Q: How does a nanobody hold a patch that offers an open strand edge, greasy side chains and charges of both signs, all close together? The target is a methyltransferase domain-containing protein from Bacteria.
Target sequence: MATLEFGEEGARQVERTYATPDVVAQRAQVLALLAPQAGERVLDIGSGPGYLAESIADAVGPTGAVHGLDPSEAMNALAKARCTSRPWVHIQ
Starting nanobody: QVQLVESGGGPVEAGGSLRLSCAASGRINDDYIMAWFRQAPGKEREFLSVLDESWGFTSIADSVKGRFTMSRDPAKITVYLQMNGLKPEDTAVYYCAALPRNTVVRINNAASYDDWGQGTQVTVSS

Predicted starting complex, target first:
Amino acid sequence: MATLEFGEEGARQVERTYATPDVVAQRAQVLALLAPQAGERVLDIGSGPGYLAESIADAVGPTGAVHGLDPSEAMNALAKARCTSRPWVHIQ
Amino acid sequence: QVQLVESGGGPVEAGGSLRLSCAASGRINDDYIMAWFRQAPGKEREFLSVLDESWGFTSIADSVKGRFTMSRDPAKITVYLQMNGLKPEDTAVYYCAALPRNTVVRINNAASYDDWGQGTQVTVSS
């Protein structure tokens, strides 16, 4: 039921928020500091809609893993959709 | 900060089983993630397993999957590593490690972990 209230307009609002230059720069800074390598396993607590998880997944590749944890079912739905082409991403 | 003490190591025959324990003390709270690593002579520390019961999360290294199992006794603030089907290649010093729960962390990289025990020796004879 909660995920039904997070329709197309809610998804666009999340996208607008996470596309702002400050948020994009923050994600880039986190990724640079984390410096994930191919084959590594990364835990992302508070993964939200999965933007950082997607970037980490590309860095660690299919021999690694990304585990995204978020208490929001609505955010997890967005993260799963974003990361569908990357089966080594596990959202819960 | 967390103080960690491993126990349960020792000699064991190939094919045997061993259960390691890691007792945590000091500034313990629910904000720590616990892991097991090992270091064989001449090698770097190798990730084995990590557990965070608050999120129902666990991860185990492919090299020991199916043989090793990590668990926790929350009443004693103790984590365990059950090791079955032991091989001479499992001979190593086994370490318990802890890290504060953070937003993003490389869980199979030893550099991520702030607190380490002194280690317990496991020696598997053929």

A: It has to satisfy all three at once. Greasy side chains need greasy partners, charges need opposite charges, and the strand's backbone needs another backbone to pair with. Structures and outcomes here are a prediction model's view, not laboratory results. Numbers run sequentially along each chain shown.

In the starting model, the nanobody's CDR3 lies along the target strand from R41 to I45. The backbones of binder T103, V105 and I107 pair with those of target I45, L43 and R41. Binder R106 faces target E40, while W55 and F57 in CDR2 cover target residues that include I45, L43, H67 and L69.

Q: Take a mutant with two CDR3 mutations, N102G and R106K. What do the old residues do?

A: N102 only grazes the target's I45. R106 forms a salt bridge with the target's E40, rests against L34, and its side chain hydrogen-bonds to the backbone of L34 and A35. The double mutant is predicted to be harmless, scoring level with the parent sequence, which stays as it is. K106 reproduces every one of those contacts, and G102 still grazes I45. Probably lysine suffices here because it keeps the positive charge.

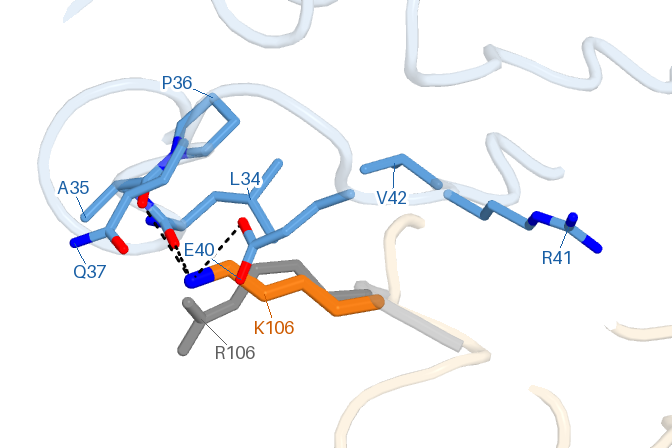
R106K in close-up, with the old side chain in gray, the new one in orange and the target's L34, A35, E40 and R41 among the residues in blue. Here and below, any dashes link polar atoms that lie close in one sampled model; the description keeps to bonds found in a majority of the models.

Q: What about I33Y in CDR1 together with R106D?

A: I33 makes slight contact with the target's L43 and I45, and R106 has the role just described. This mutant is predicted to bind much more weakly, so the parent sequence stands. The model finds no dependable placement for either new side chain. R106D swaps a positive charge for a negative one opposite the target's E40, which likely repels, but the pair of mutations can't be separated.

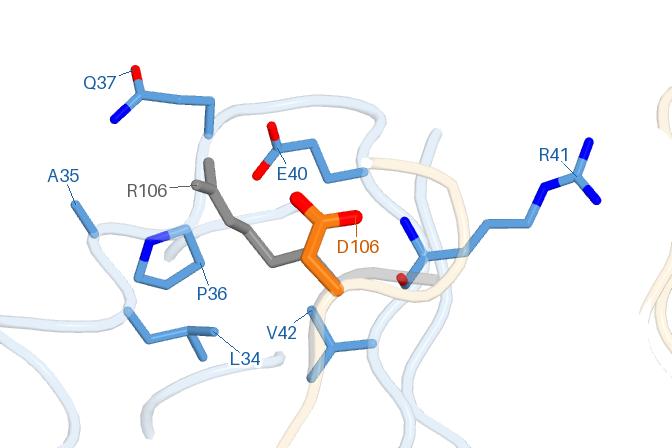
R106D beside the target's L34, A35, E40 and R41.

Q: And I107P alone, in the middle of CDR3?

A: I107 pairs backbone to backbone with the target's R41, and its side chain lies against R41 and L43. Predicted affinity falls sharply with proline, and the parent sequence is kept. P107 has no reliable position in the model. Proline lacks a backbone N–H and is rigid, so it is probably a poor fit for a segment that pairs with a strand.

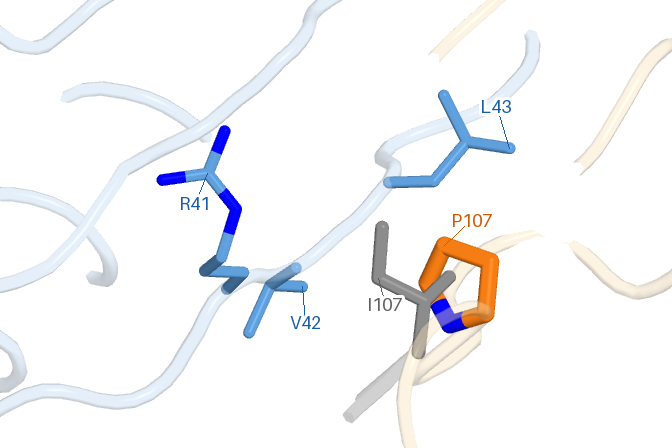
I107P beside the target's R41, V42 and L43.

Q: Now CDR2: F57N, as a single mutation?

A: F57 covers the target's L43 and H67. The mutant scores below the parent sequence, a plain loss though not a collapse, and isn't carried forward. N57 holds no lasting contact. Nearby, binder D52 now touches the target's L69, while T58 and S59 reach H67, but W55 loses I45 and its backbone hydrogen bond to Q92. A small polar side chain likely can't replace a broad aromatic ring here.

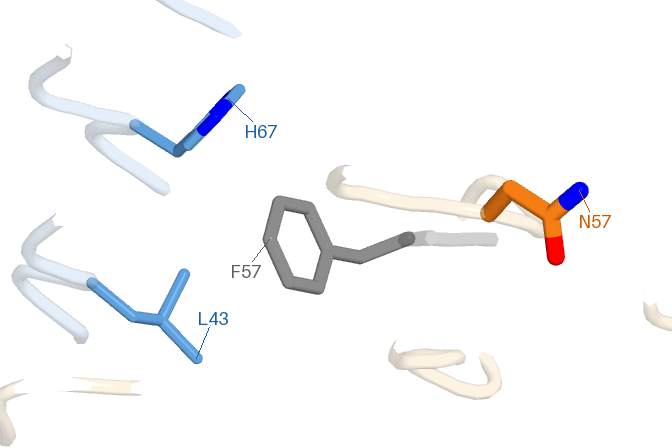
F57N beside the target's L43 and H67.

Q: Suppose I107Q and N108Y come together?

A: I107 is the strand-pairing residue above. Its neighbor N108 lies against the target's E40 and R41, and its side chain hydrogen-bonds to R41's backbone. The double mutant is predicted to be very harmful, and the parent sequence is unchanged. Neither new residue is placed with confidence. Tyrosine is much bulkier than asparagine and may crowd the site, but the model doesn't show which mutation does the damage.

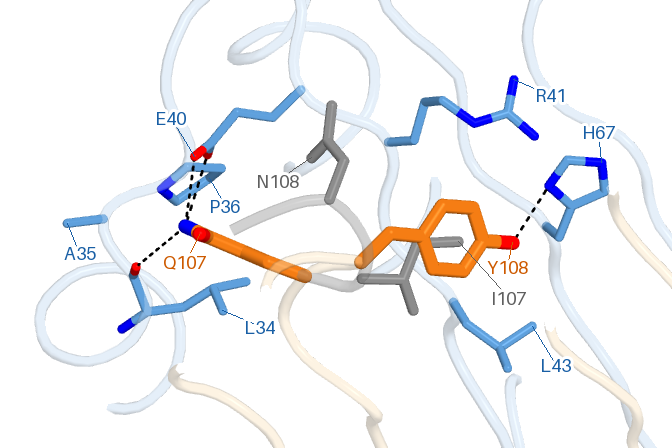
I107Q and N108Y beside the target's L34, E40, R41 and L43.

Q: What happens with F57E, R106Y and I107V in one mutant?

A: All three old residues are in contact: F57 with the target's L43 and H67, R106 with L34, A35 and E40, I107 with R41 and L43. Predicted affinity drops a long way, and the parent sequence remains. None of the new side chains has a trustworthy position. R106Y removes the positive charge facing E40, a likely cost, yet the blame can't be divided among the three. In particular, this says little about valine at 107.

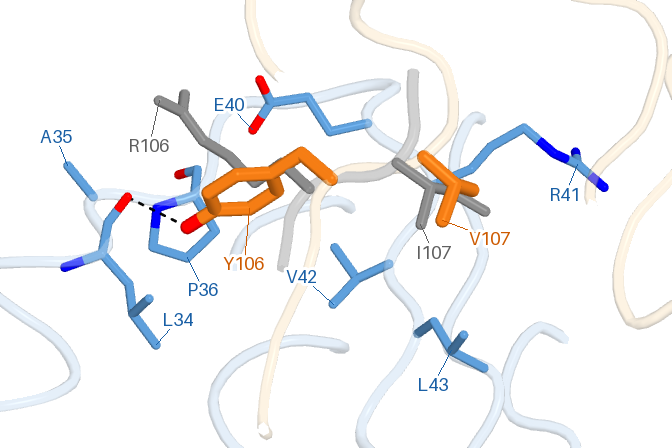
R106Y and I107V beside the target's L34, E40, R41 and L43.

Q: Next, T103S with V104L, side by side in CDR3?

A: T103 pairs backbone to backbone with the target's I45, and V104 lies against L34. This mutant is predicted to bind more tightly, so S103 and L104 join the parent sequence. S103 keeps the backbone pairing. L104 still meets the target's L34 and now also reaches D44 and L52, while the side chain of binder N108 gains a hydrogen bond to G39's backbone. The larger greasy side chain at 104 is a plausible source of the gain, though the two mutations aren't tested apart.

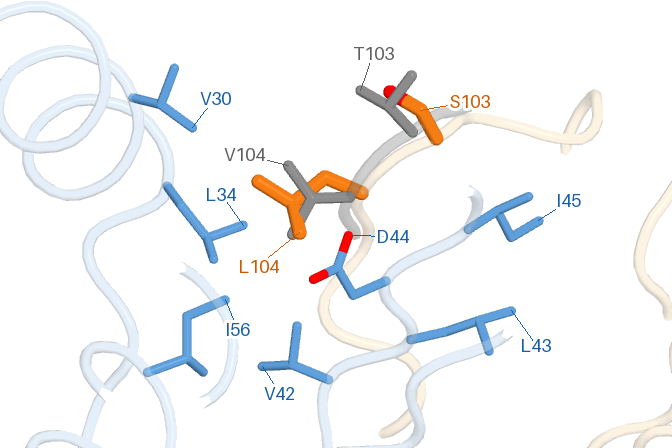
V104L and T103S beside the target's V30, L34, D44, I45 and I56.

Q: With that parent sequence, what does N109L do near the end of CDR3?

A: N109 hydrogen-bonds to the target's E40. Predicted affinity holds steady without it, and the parent sequence keeps N109. L109 rests against E40 instead. Elsewhere, binder F47 picks up contact with the target's R41 as binder D62 loses its salt bridge to the same residue. The polar contact at 109 is apparently dispensable.

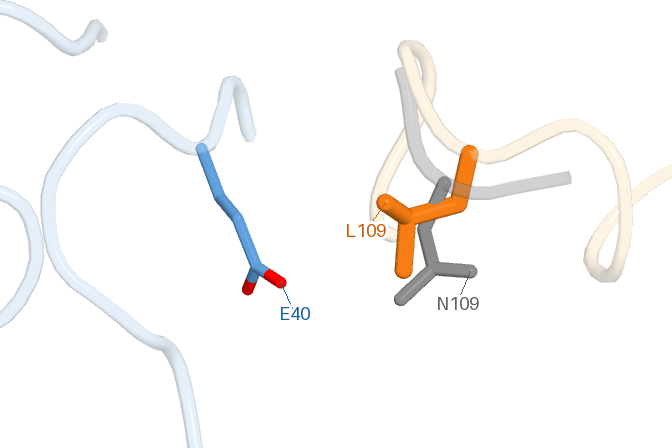
N109L beside the target's E40.

Q: And G56S, N108P and N109Y together?

A: G56 just brushes the target's Q92. N108 touches E40 and R41, with side-chain hydrogen bonds to the backbone of G39 and R41, and N109 bonds to E40. The triple mutant is expected to reduce affinity severely, so it is dropped. The model can't settle any of the three new residues. Proline at 108 has no polar side chain to replace asparagine's hydrogen bonds, a likely problem, but the other two mutations may contribute.

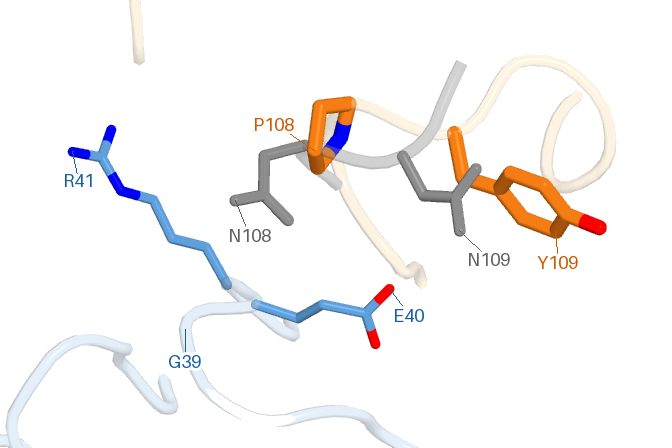
N108P and N109Y beside the target's G39, E40 and R41.

Q: What about I107N by itself?

A: I107 still pairs with the target's R41 and leans on R41 and L43. The asparagine mutant scores far below the parent sequence, which stays put. N107 keeps the backbone pairing and the contact with R41 but leaves L43. Binder I60 and D62 also lose their bonds to R41. Asparagine's polarity suits greasy L43 poorly, but with the pairing intact, these contacts only partly explain so large a fall.

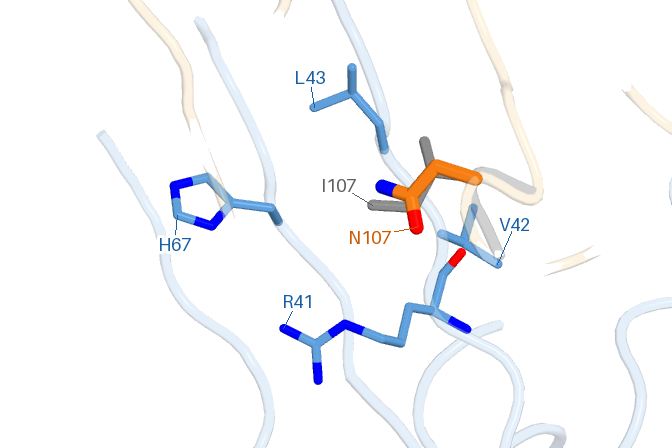
I107N beside the target's R41, V42, L43 and H67.

Q: Can W55F go in alongside R106K?

A: W55 covers the target's I45, L69, D70 and P71. R106 here lies against L34, bonds to its backbone and keeps the salt bridge with E40. The double mutant is predicted to be neutral, and the parent sequence doesn't change. F55 keeps all four of W55's neighbors and adds a backbone hydrogen bond to Q92. K106 keeps the salt bridge and also bonds to A35's backbone. Binder D62 and N109 lose their bonds to the target's R41 and E40. Phenylalanine probably serves because it is still a greasy aromatic.

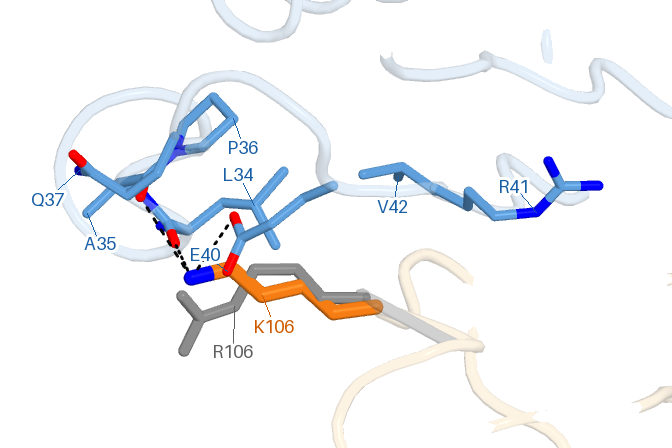
R106K beside the target's L34, A35, E40 and R41.

Q: How does N108E fare on its own?

A: N108 touches the target's E40 and R41, and its side chain bonds to the backbone of G39 and R41. Glutamate is predicted to be very harmful here, and N108 stays. E108 does form a salt bridge with the target's R41, but both backbone bonds go. W55 also loses I45, F57 loses L43, and N109 loses E40. A second negative charge near the target's E40 is likely unwelcome, whatever R41 offers in return.

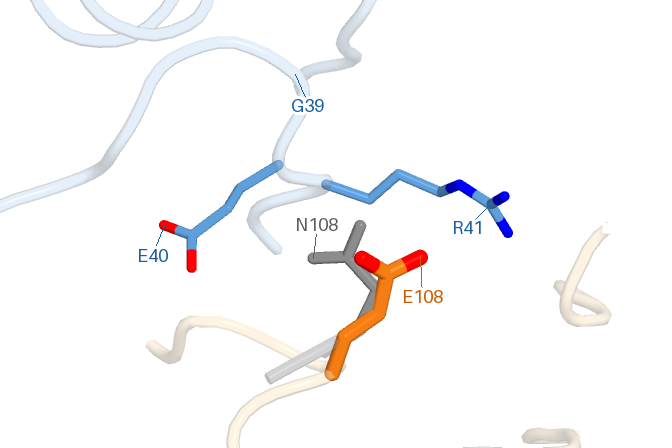
N108E beside the target's G39, E40 and R41.

Q: Then N102Q, I107T and A110P, all in CDR3?

A: N102 grazes the target's I45, I107 pairs with R41 and touches L43, and A110 has no lasting contact. Predicted affinity rises, and all three mutations enter the parent sequence. T107 keeps the backbone pairing, and its side chain adds a hydrogen bond to R41's backbone. It gives up L43, just as N107 does, so losing that contact can't by itself explain asparagine's failure. Q102 and P110 touch no more than their predecessors. Threonine's small polar group may help, but the gain belongs to the trio.

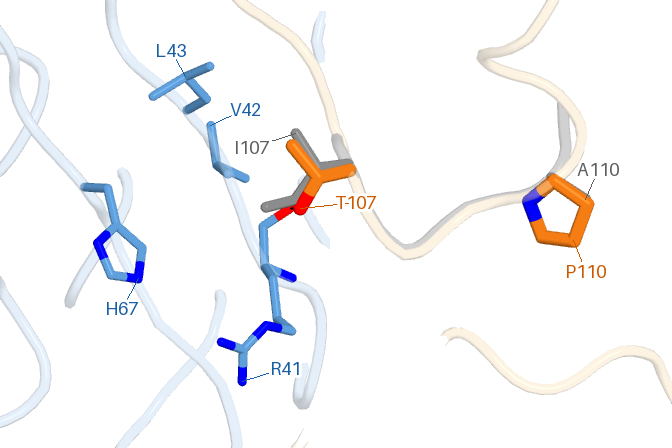
I107T and A110P beside the target's R41, V42, L43 and H67.

Q: On this parent sequence, what does R106K do alone?

A: R106 now lies against the target's L34 and E40 and keeps its salt bridge with E40, but has no hydrogen bonds to the backbone of L34 or A35. The lysine mutant scores above the parent sequence, and K106 is carried forward. K106 keeps the salt bridge and makes both backbone bonds. That may be the advantage, since the same swap changes nothing overall when it comes with N102G or W55F in earlier backgrounds.

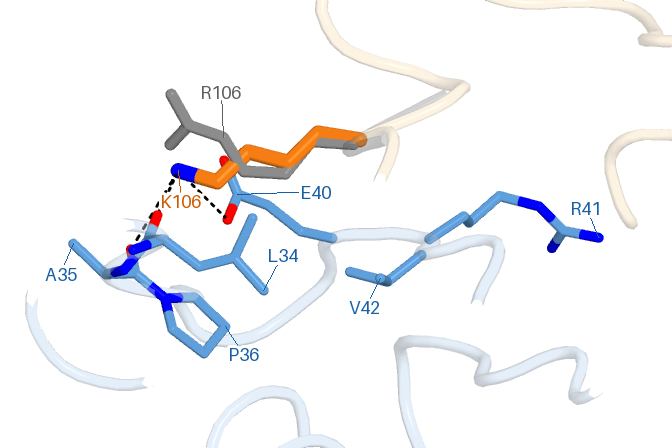
R106K beside the target's L34, A35, E40 and R41.

Q: And D52L, K106R and N109F together?

A: D52 only skims the target's I45, K106 has the contacts just described, and N109 now makes slight contact with E40. The mutant is predicted to bind more weakly, so the parent sequence holds. R106 keeps L34 and the salt bridge but loses the backbone bonds, which may account for part of the drop. L52 skims L43 and I45, and F109 finds no stable partner. The shares of the three mutations stay unknown.

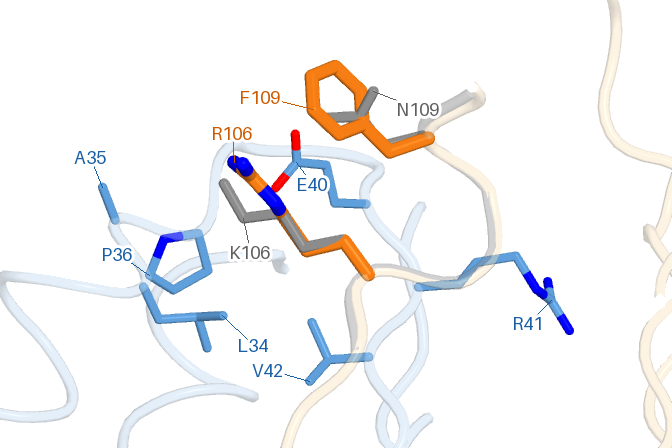
K106R and N109F beside the target's L34, A35, E40 and R41.

Q: What of R101L, L104M and N108E?

A: R101 lies against the target's I45, L104 against L34, D44 and L52, and N108 bonds to the backbone of G39 and R41. Predicted affinity falls steeply, and the parent sequence is retained. L101 keeps I45, and M104 even extends to V30 and I56. E108 again trades its backbone bonds for a salt bridge with R41. Since N108E alone is predicted to be just as damaging in kind, it is the likeliest culprit, and M104's longer reach doesn't rescue the mutant.

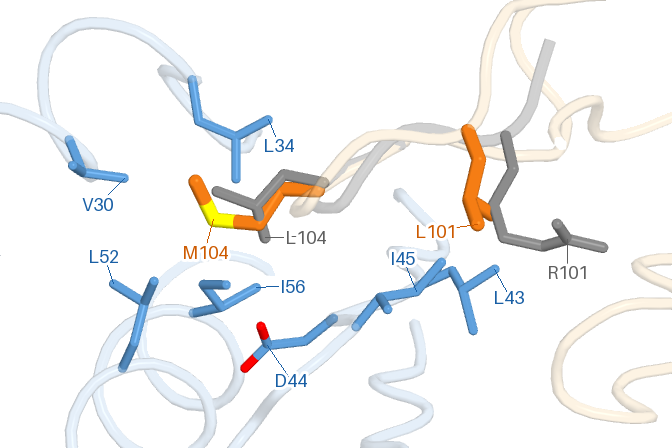
L104M and R101L beside the target's V30, L34, D44, I45, L52 and I56.

Q: Which sequence stands at the end?

A: The one carrying N102Q, T103S, V104L, R106K, I107T and A110P. It is predicted to bind much more tightly than the starting nanobody.
Best design: QVQLVESGGGPVEAGGSLRLSCAASGRINDDYIMAWFRQAPGKEREFLSVLDESWGFTSIADSVKGRFTMSRDPAKITVYLQMNGLKPEDTAVYYCAALPRQSLVKTNNPASYDDWGQGTQVTVSS

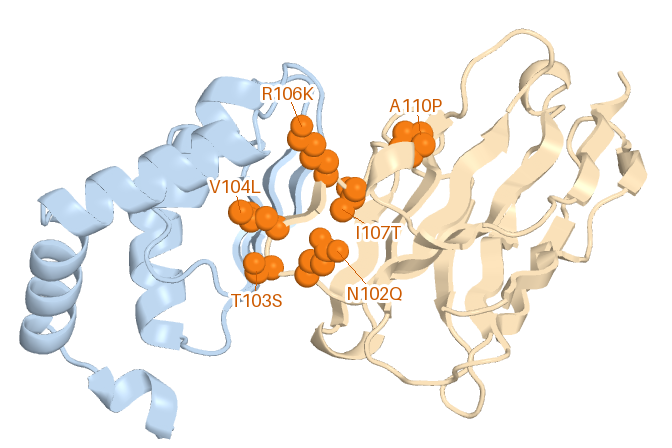
The whole complex, with the target in pale blue, the binder in pale orange and the side chains that differ from the start as orange spheres.

Q: So what does this target want from a binder?

A: The predictions favor a CDR3 that runs along the target's R41 to I45 strand, with the backbones of 103, 105 and 107 pairing with it. At 104 they favor a greasy side chain of leucine's size, facing the target's L34 and L52. At 106 they favor a positive charge for E40, with lysine ahead of arginine in the later background; aspartate and tyrosine appear only in failed combinations.

Position 107 is demanding. Isoleucine works, and threonine works within its trio, but proline and asparagine each fail alone. Position 108 favors asparagine, whose side chain bonds to the target's backbone, and glutamate is the clearest thing to avoid. Position 109 is more forgiving, since leucine is harmless there.

In CDR2, an aromatic at 57 is favored over asparagine for covering L43 and H67. At 55, tryptophan is the safe choice, and phenylalanine looks tolerable, though it is tested only beside R106K.